The target is a SnoaL-like domain-containing protein from leotiomyceta.

Target sequence: MASTSPSAVLRQRIEATVKSFLATFEDGSIQNDASIINRDVTDDCKRYILPAPLRQAFGLPDDFFFDNAKFEEAFAKDIGVLKFRNNILSDLVIDTEARRAAITAIAEVHEKTGEVYLSESAWFLYFNEDGSKVEKVTEFCDKDAIVRMAQASA

Starting minibinder: MVLHMDTLFEDAEDTPEGREFLREFKRHLEKEVERLKREYRRRKGSMSEEERERAEALLAELERKVENFTPESEQEIVRIIWRIFAI

Predicted starting complex, target first:
């Protein structure tokens, strides 16, 4: 193989990291291991939530984010009562100069009763210098789906 | 996204960081009460008498619970928010 430019190498790394990061929900669910949710993030990663009405529905402040420990704690409870499956990714865009990626994802969320919900999100990811880890996340969620699932598991 | 956000409130009063989070959470809930009151005023003219009575009762309950906020009341507060315009 001919030499690959630094930009092309970074792009390949970012794409691999995106896919691994988004697979953590299903992988953690299947393996029943909440620590997997943080395998592809930096220690100081900040995970933000959109849209603002979703934060408002949960009473969360405007600048709210999960740190790694808080996200893993919540995920541990989630995988005890839900299964995350079949995450279909589309429309990946990578900006190697800004070390950013955007992608659409639709996942199945299975309740213990057998009910299946679709969770559709847009993800905005920011990467460390070599593209191997995610250091900031913004997930733009389907608010109605999230609230419905939360109500059903109440 | 994760659904079990109640974990944010477990043992929060035990640390200075958790107590600051609880103060910020309460302050944001106070803002949310005022936003919901404004939304109700905009919508009330298109609501039935029954819908108005339920919304007013829920808003009053929400305001009281936010005023007396404790970590233990968080889930009920969130459920009231979900219900206010469901009627």

All structures and binding outcomes here are computed predictions, not experimental measurements.

## Step 1: W82F

The binder's Trp82, in helix 4, hydrogen-bonds to the target's Ala57 backbone and touches Phe58, Val147, Ala150 and Gln151. Claim: W82F makes a better predicted binder. Agree or disagree?

Result: Disagree; it is predicted to bind far worse. No reliable pose emerges, so contacts cannot explain why. The start remains our reference, the design to beat.

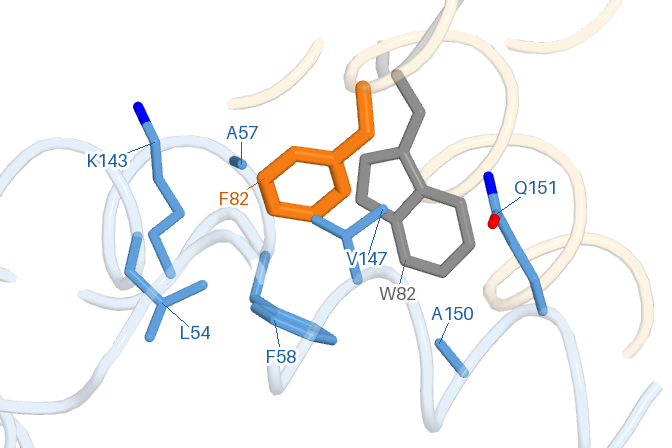
W82F, with the old side chain gray, the new one orange, and target residues including Ala57, Phe58 and Val147 blue. Only one of the repeated predictions is pictured each time, with dashes for its possible hydrogen bonds; the description keeps to bonds found in a majority of the models.

## Step 2: F25V and H28N

In binder helix 2, Phe25 and His28 lie against the target's Gly59 and Leu60. His28 also touches Pro61 and hydrogen-bonds to the Leu60 backbone. Does F25V with H28N improve predicted recognition?

Result: Yes, greatly, and this becomes the reference. Both new residues touch Gly59, and Asn28 hydrogen-bonds to its backbone. The pair may fit this target loop better, though neither mutation can be credited alone.

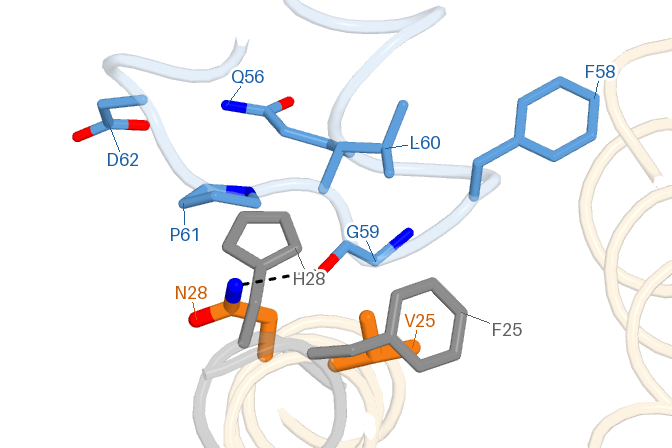
F25V and H28N beside target Gly59, Leu60 and Pro61.

## Step 3: W82F

In this reference, binder Trp82 rests against the target's Ala57, Lys143 and Val147. Would W82F hurt the modelled grip?

Result: No, it improves it, and the mutation is kept. Phe82 retains those neighbors and adds Leu54. The contrast with step 1 suggests that context matters: here the tryptophan has no hydrogen bond to lose.

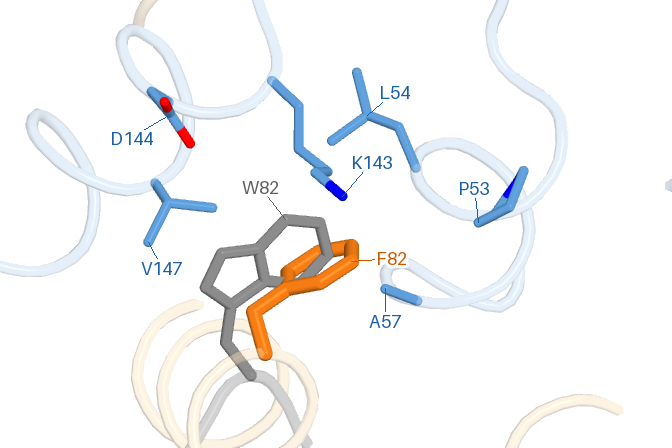
W82F near target Leu54, Ala57, Lys143 and Val147.

## Step 4: E74Y

Glu74, in binder helix 4, touches the target's Phe58. With E74Y, would you expect a stronger or weaker binder?

Result: Stronger, by prediction, so Tyr74 joins the reference. It contacts Phe58 and hydrogen-bonds to its backbone, while binder Met1 gains target Ile49, Leu54 and Phe58. An aromatic ring probably suits this greasy patch better than a charge.

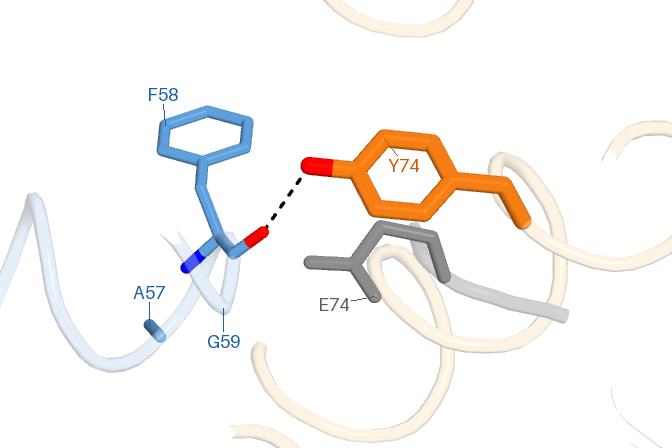
E74Y beside target Ala57, Phe58 and Gly59.

## Step 5: H4K and F82V

His4, in the binder's opening loop, touches target Lys77 and hydrogen-bonds to Asp78 through both backbone and side chain. Binder Phe82 meets Leu54, Ala57, Phe58, Val147 and Ala150. Does H4K with F82V compromise predicted binding?

Result: Yes, severely. Lys4 loses the side-chain hydrogen bond, and Val82 reaches only Val147 and Gln151. Valine may be too small to cover the patch, but either mutation could contribute.

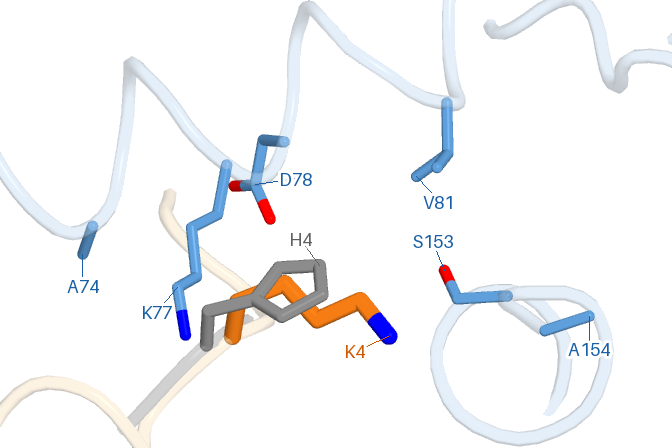
H4K near target Lys77, Asp78 and Ser153.

## Step 6: V25L and R79K

Binder Val25 touches target Gly59, and Arg79, in helix 4, touches target Ala154. Claim: V25L with R79K is predicted to beat the reference. Agree or disagree?

Result: Disagree; predicted binding is worse. Both contacts persist, but binder Phe21 loses target Pro61 and Phe64. Perhaps the longer leucine nudges helix 2 away, although its effect cannot be separated from the lysine's.

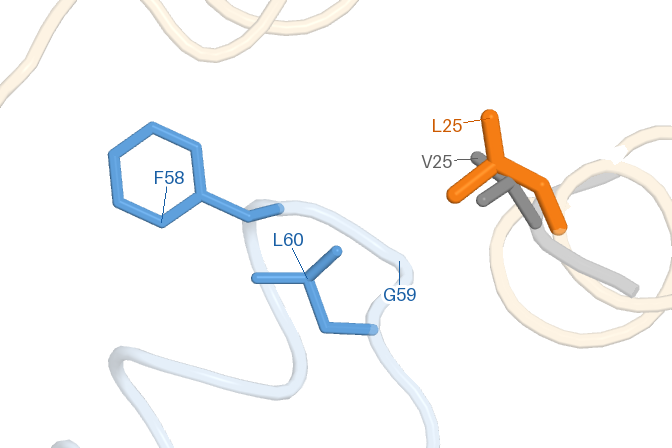
V25L beside target Phe58, Gly59 and Leu60.

## Step 7: E10R and F82Y

Glu10, in a binder loop, forms a salt bridge with target Lys77 but sits near the like-charged Glu73. Binder Phe82 covers the patch spanning Leu54 and Ala150. Does E10R with F82Y improve predicted recognition?

Result: No, it worsens sharply. Arg10 pairs with Glu73 instead of Lys77, and Tyr82 loses Leu54 and Ala150. A hydroxyl may sit poorly on this nonpolar surface, though the charge reversal could also be responsible.

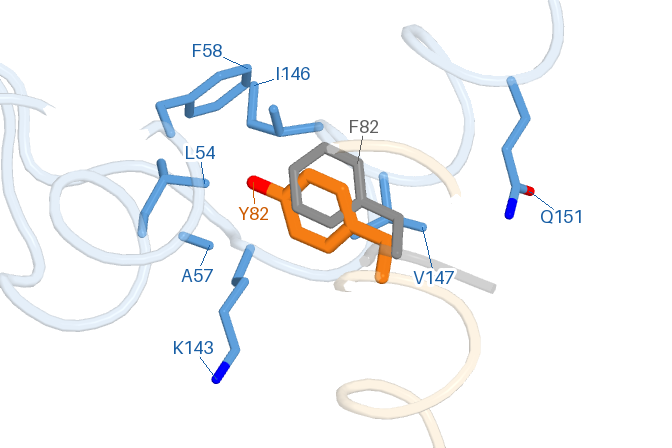
F82Y near target Leu54, Ala57, Phe58 and Val147.

## Step 8: H4E and V25Q

Binder His4 hydrogen-bonds to target Asp78, and Val25 rests on target Gly59. Would H4E with V25Q hurt the modelled grip?

Result: Yes, it weakens greatly, leaving no trustworthy pose to inspect. Repulsion between Glu4 and Asp78 is one guess; crowding by Gln25 is another.

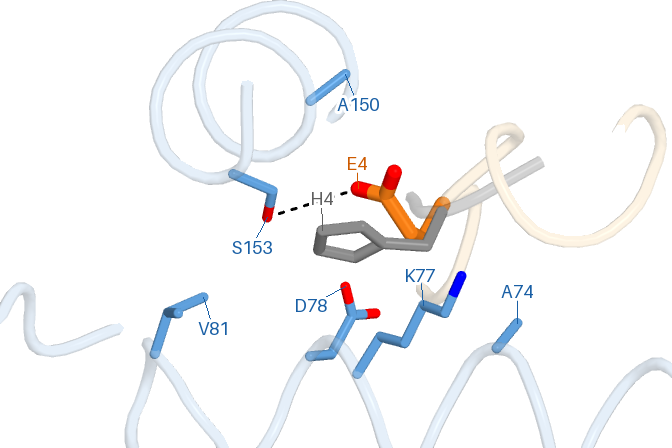
H4E near target Lys77 and Asp78.

## Step 9: H4R

Binder His4 lies against both Lys77 and Asp78 on a target helix. With H4R alone, would you expect a stronger or weaker binder?

Result: Neither; predicted binding is comparable, and the reference stands. Arg4 keeps the Lys77 contact and the backbone hydrogen bond to Asp78, suggesting that histidine's side-chain bond is dispensable.

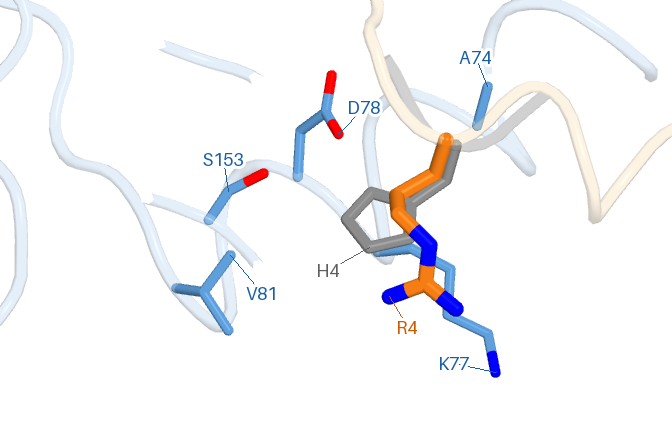
H4R beside target Lys77, Asp78 and Val81.

## Step 10: N28I and R79A

Binder Asn28 hydrogen-bonds to the target's Gly59 backbone, and Arg79 meets target Ala154. Does N28I with R79A compromise predicted binding?

Result: No, it stays about level, and the reference is unchanged. Ile28 trades the hydrogen bond for contact with Gln56, Gly59, Leu60 and Pro61, while Ala79 has no consistent partner. The added packing may offset the losses.

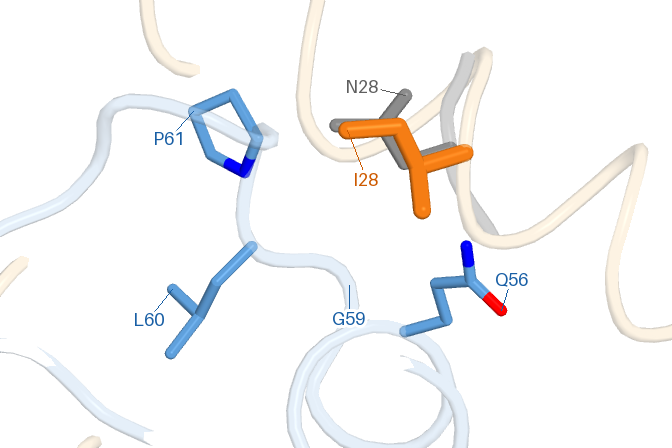
N28I beside target Gln56, Gly59, Leu60 and Pro61.

## Step 11: M1G

Met1, at the binder's tip, nestles among target Ile49, Leu54, Phe58, Cys141 and Ile146, with its backbone hydrogen-bonded to Glu139. Claim: M1G makes a better predicted binder. Agree or disagree?

Result: Disagree; it is predicted to bind worse. Gly1 keeps the hydrogen bond but none of the packing, probably leaving a hydrophobic pocket unfilled.

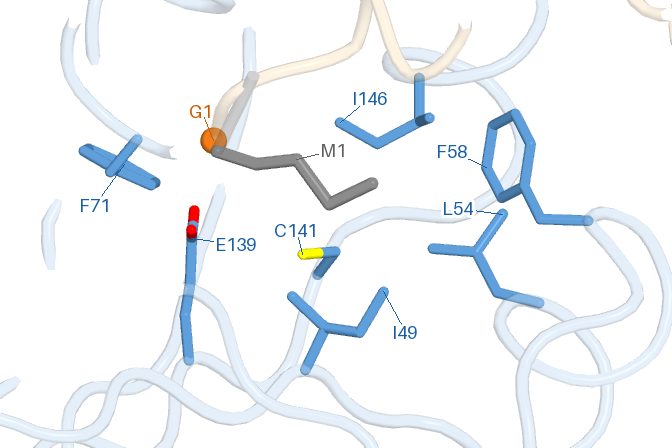
M1G among target Ile49, Leu54, Glu139 and Ile146.

## Step 12: M1W

Binder Met1 reaches into that same pocket with a flexible, unbranched side chain. Does M1W improve predicted recognition?

Result: No, it worsens. Trp1 touches Ile49, Phe66, Phe71 and Cys141 and hydrogen-bonds to Asp78 and Glu139. However, binder Val2 loses target Phe66 and Ala74, and His4 loses its backbone bond to Asp78. The bulky ring seems to displace the binder's loop.

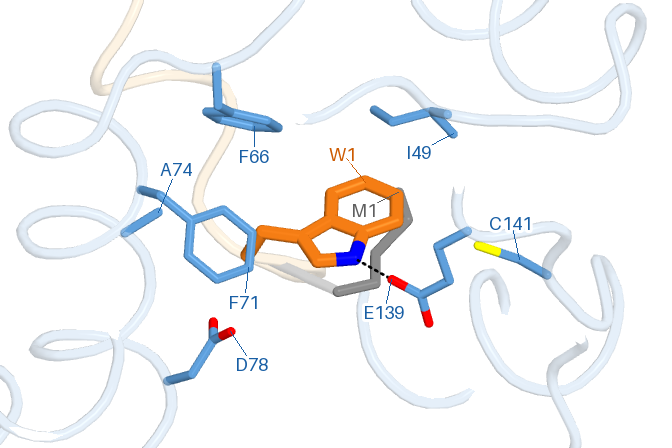
M1W, with the old binder overlaid on the new pose, near target Phe66, Phe71, Asp78 and Glu139.

## Step 13: L3F

Leu3, in the binder's opening loop, touches target Met149 and makes a backbone hydrogen bond to Asp78. Would L3F hurt the modelled grip?

Result: No, it should hold steady, and the reference keeps leucine. Phe3 retains those contacts and adds Val81, Leu82 and Ala150, while binder Met1 loses Phe58. There appears to be room for a ring, but no net reward.

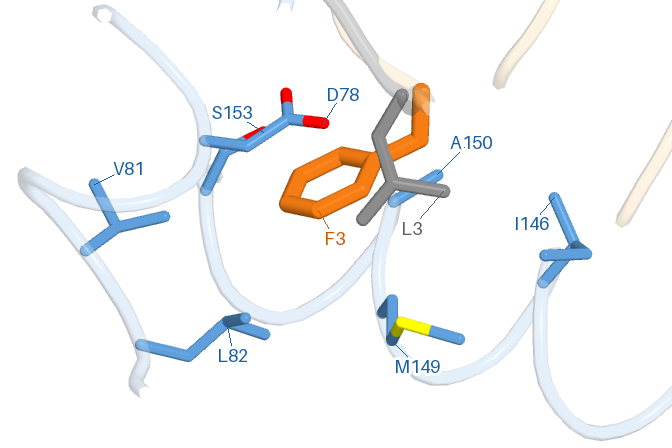
L3F near target Asp78, Val81, Leu82 and Met149.

## Step 14: V2D and L8V

Val2, in the same loop, sits among target Phe66, Phe71, Ala74 and Phe75. Leu8, in binder helix 1, touches Phe64, Phe66 and Lys70. With V2D and L8V, would you expect a stronger or weaker binder?

Result: Far weaker, by prediction. Asp2 leaves the aromatic cluster and sits near the like-charged Asp78, which loses its hydrogen bonds to binder His4. Val8 loses Lys70. The misplaced charge is a plausible cause, though it is not tested alone.

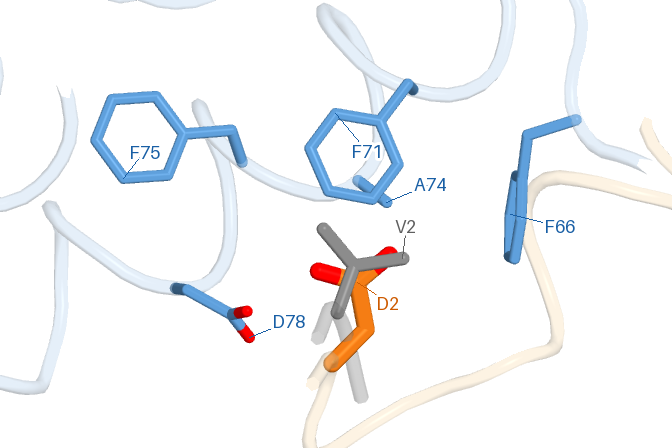
V2D among target Phe66, Phe71, Phe75 and Asp78.

## Step 15: M1P

Binder Met1 combines packing around target Ile49 and Ile146 with its backbone bond to Glu139. Does M1P compromise predicted binding?

Result: No, it is about equal, so the reference stays. Pro1 gives up the hydrogen bond but contacts the target's Phe25, Phe84, Glu139, Ile146 and Met149. Its compact ring apparently finds alternative packing without tryptophan's disruption.

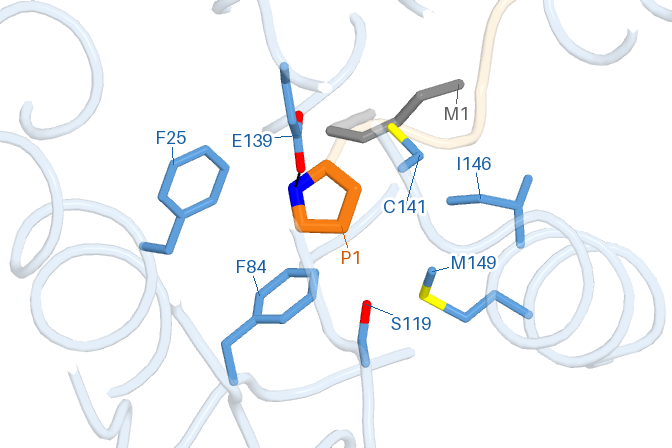
M1P among target Phe25, Phe84, Ile146 and Met149.

## What this target wants

The best design is the step 4 reference, carrying F25V, H28N, E74Y and W82F. It is predicted to bind far better than the start.

Final sequence: MVLHMDTLFEDAEDTPEGREFLREVKRNLEKEVERLKREYRRRKGSMSEEERERAEALLAELERKVENFTPESYQEIVRIIFRIFAI

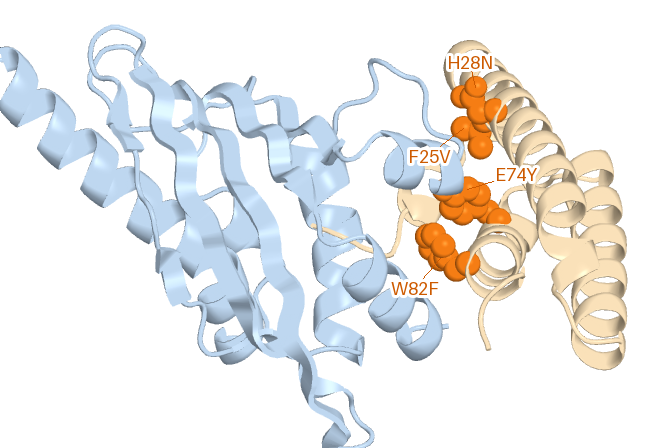
The final complex, with the target pale blue, the binder pale orange and side chains that differ from the start as orange spheres.

The predictions favor an opening loop that fills the target's hydrophobic pocket: methionine or proline at binder position 1, valine at 2, and leucine or phenylalanine at 3. The backbones of positions 3 and 4 hydrogen-bond to target Asp78, with histidine or arginine serving at 4. Binder Met5 and Leu8 cover nearby phenylalanines.

Around the target's Phe58 and Gly59, they favor binder Val25 paired with Asn28, tyrosine at 74 and, with that helix 2 pair in place, phenylalanine at 82.

They disfavor glycine or tryptophan at position 1. On the less certain evidence of paired mutations, they also argue against acidic residues at 2 or 4, side chains larger than valine at 25, and valine or tyrosine at 82.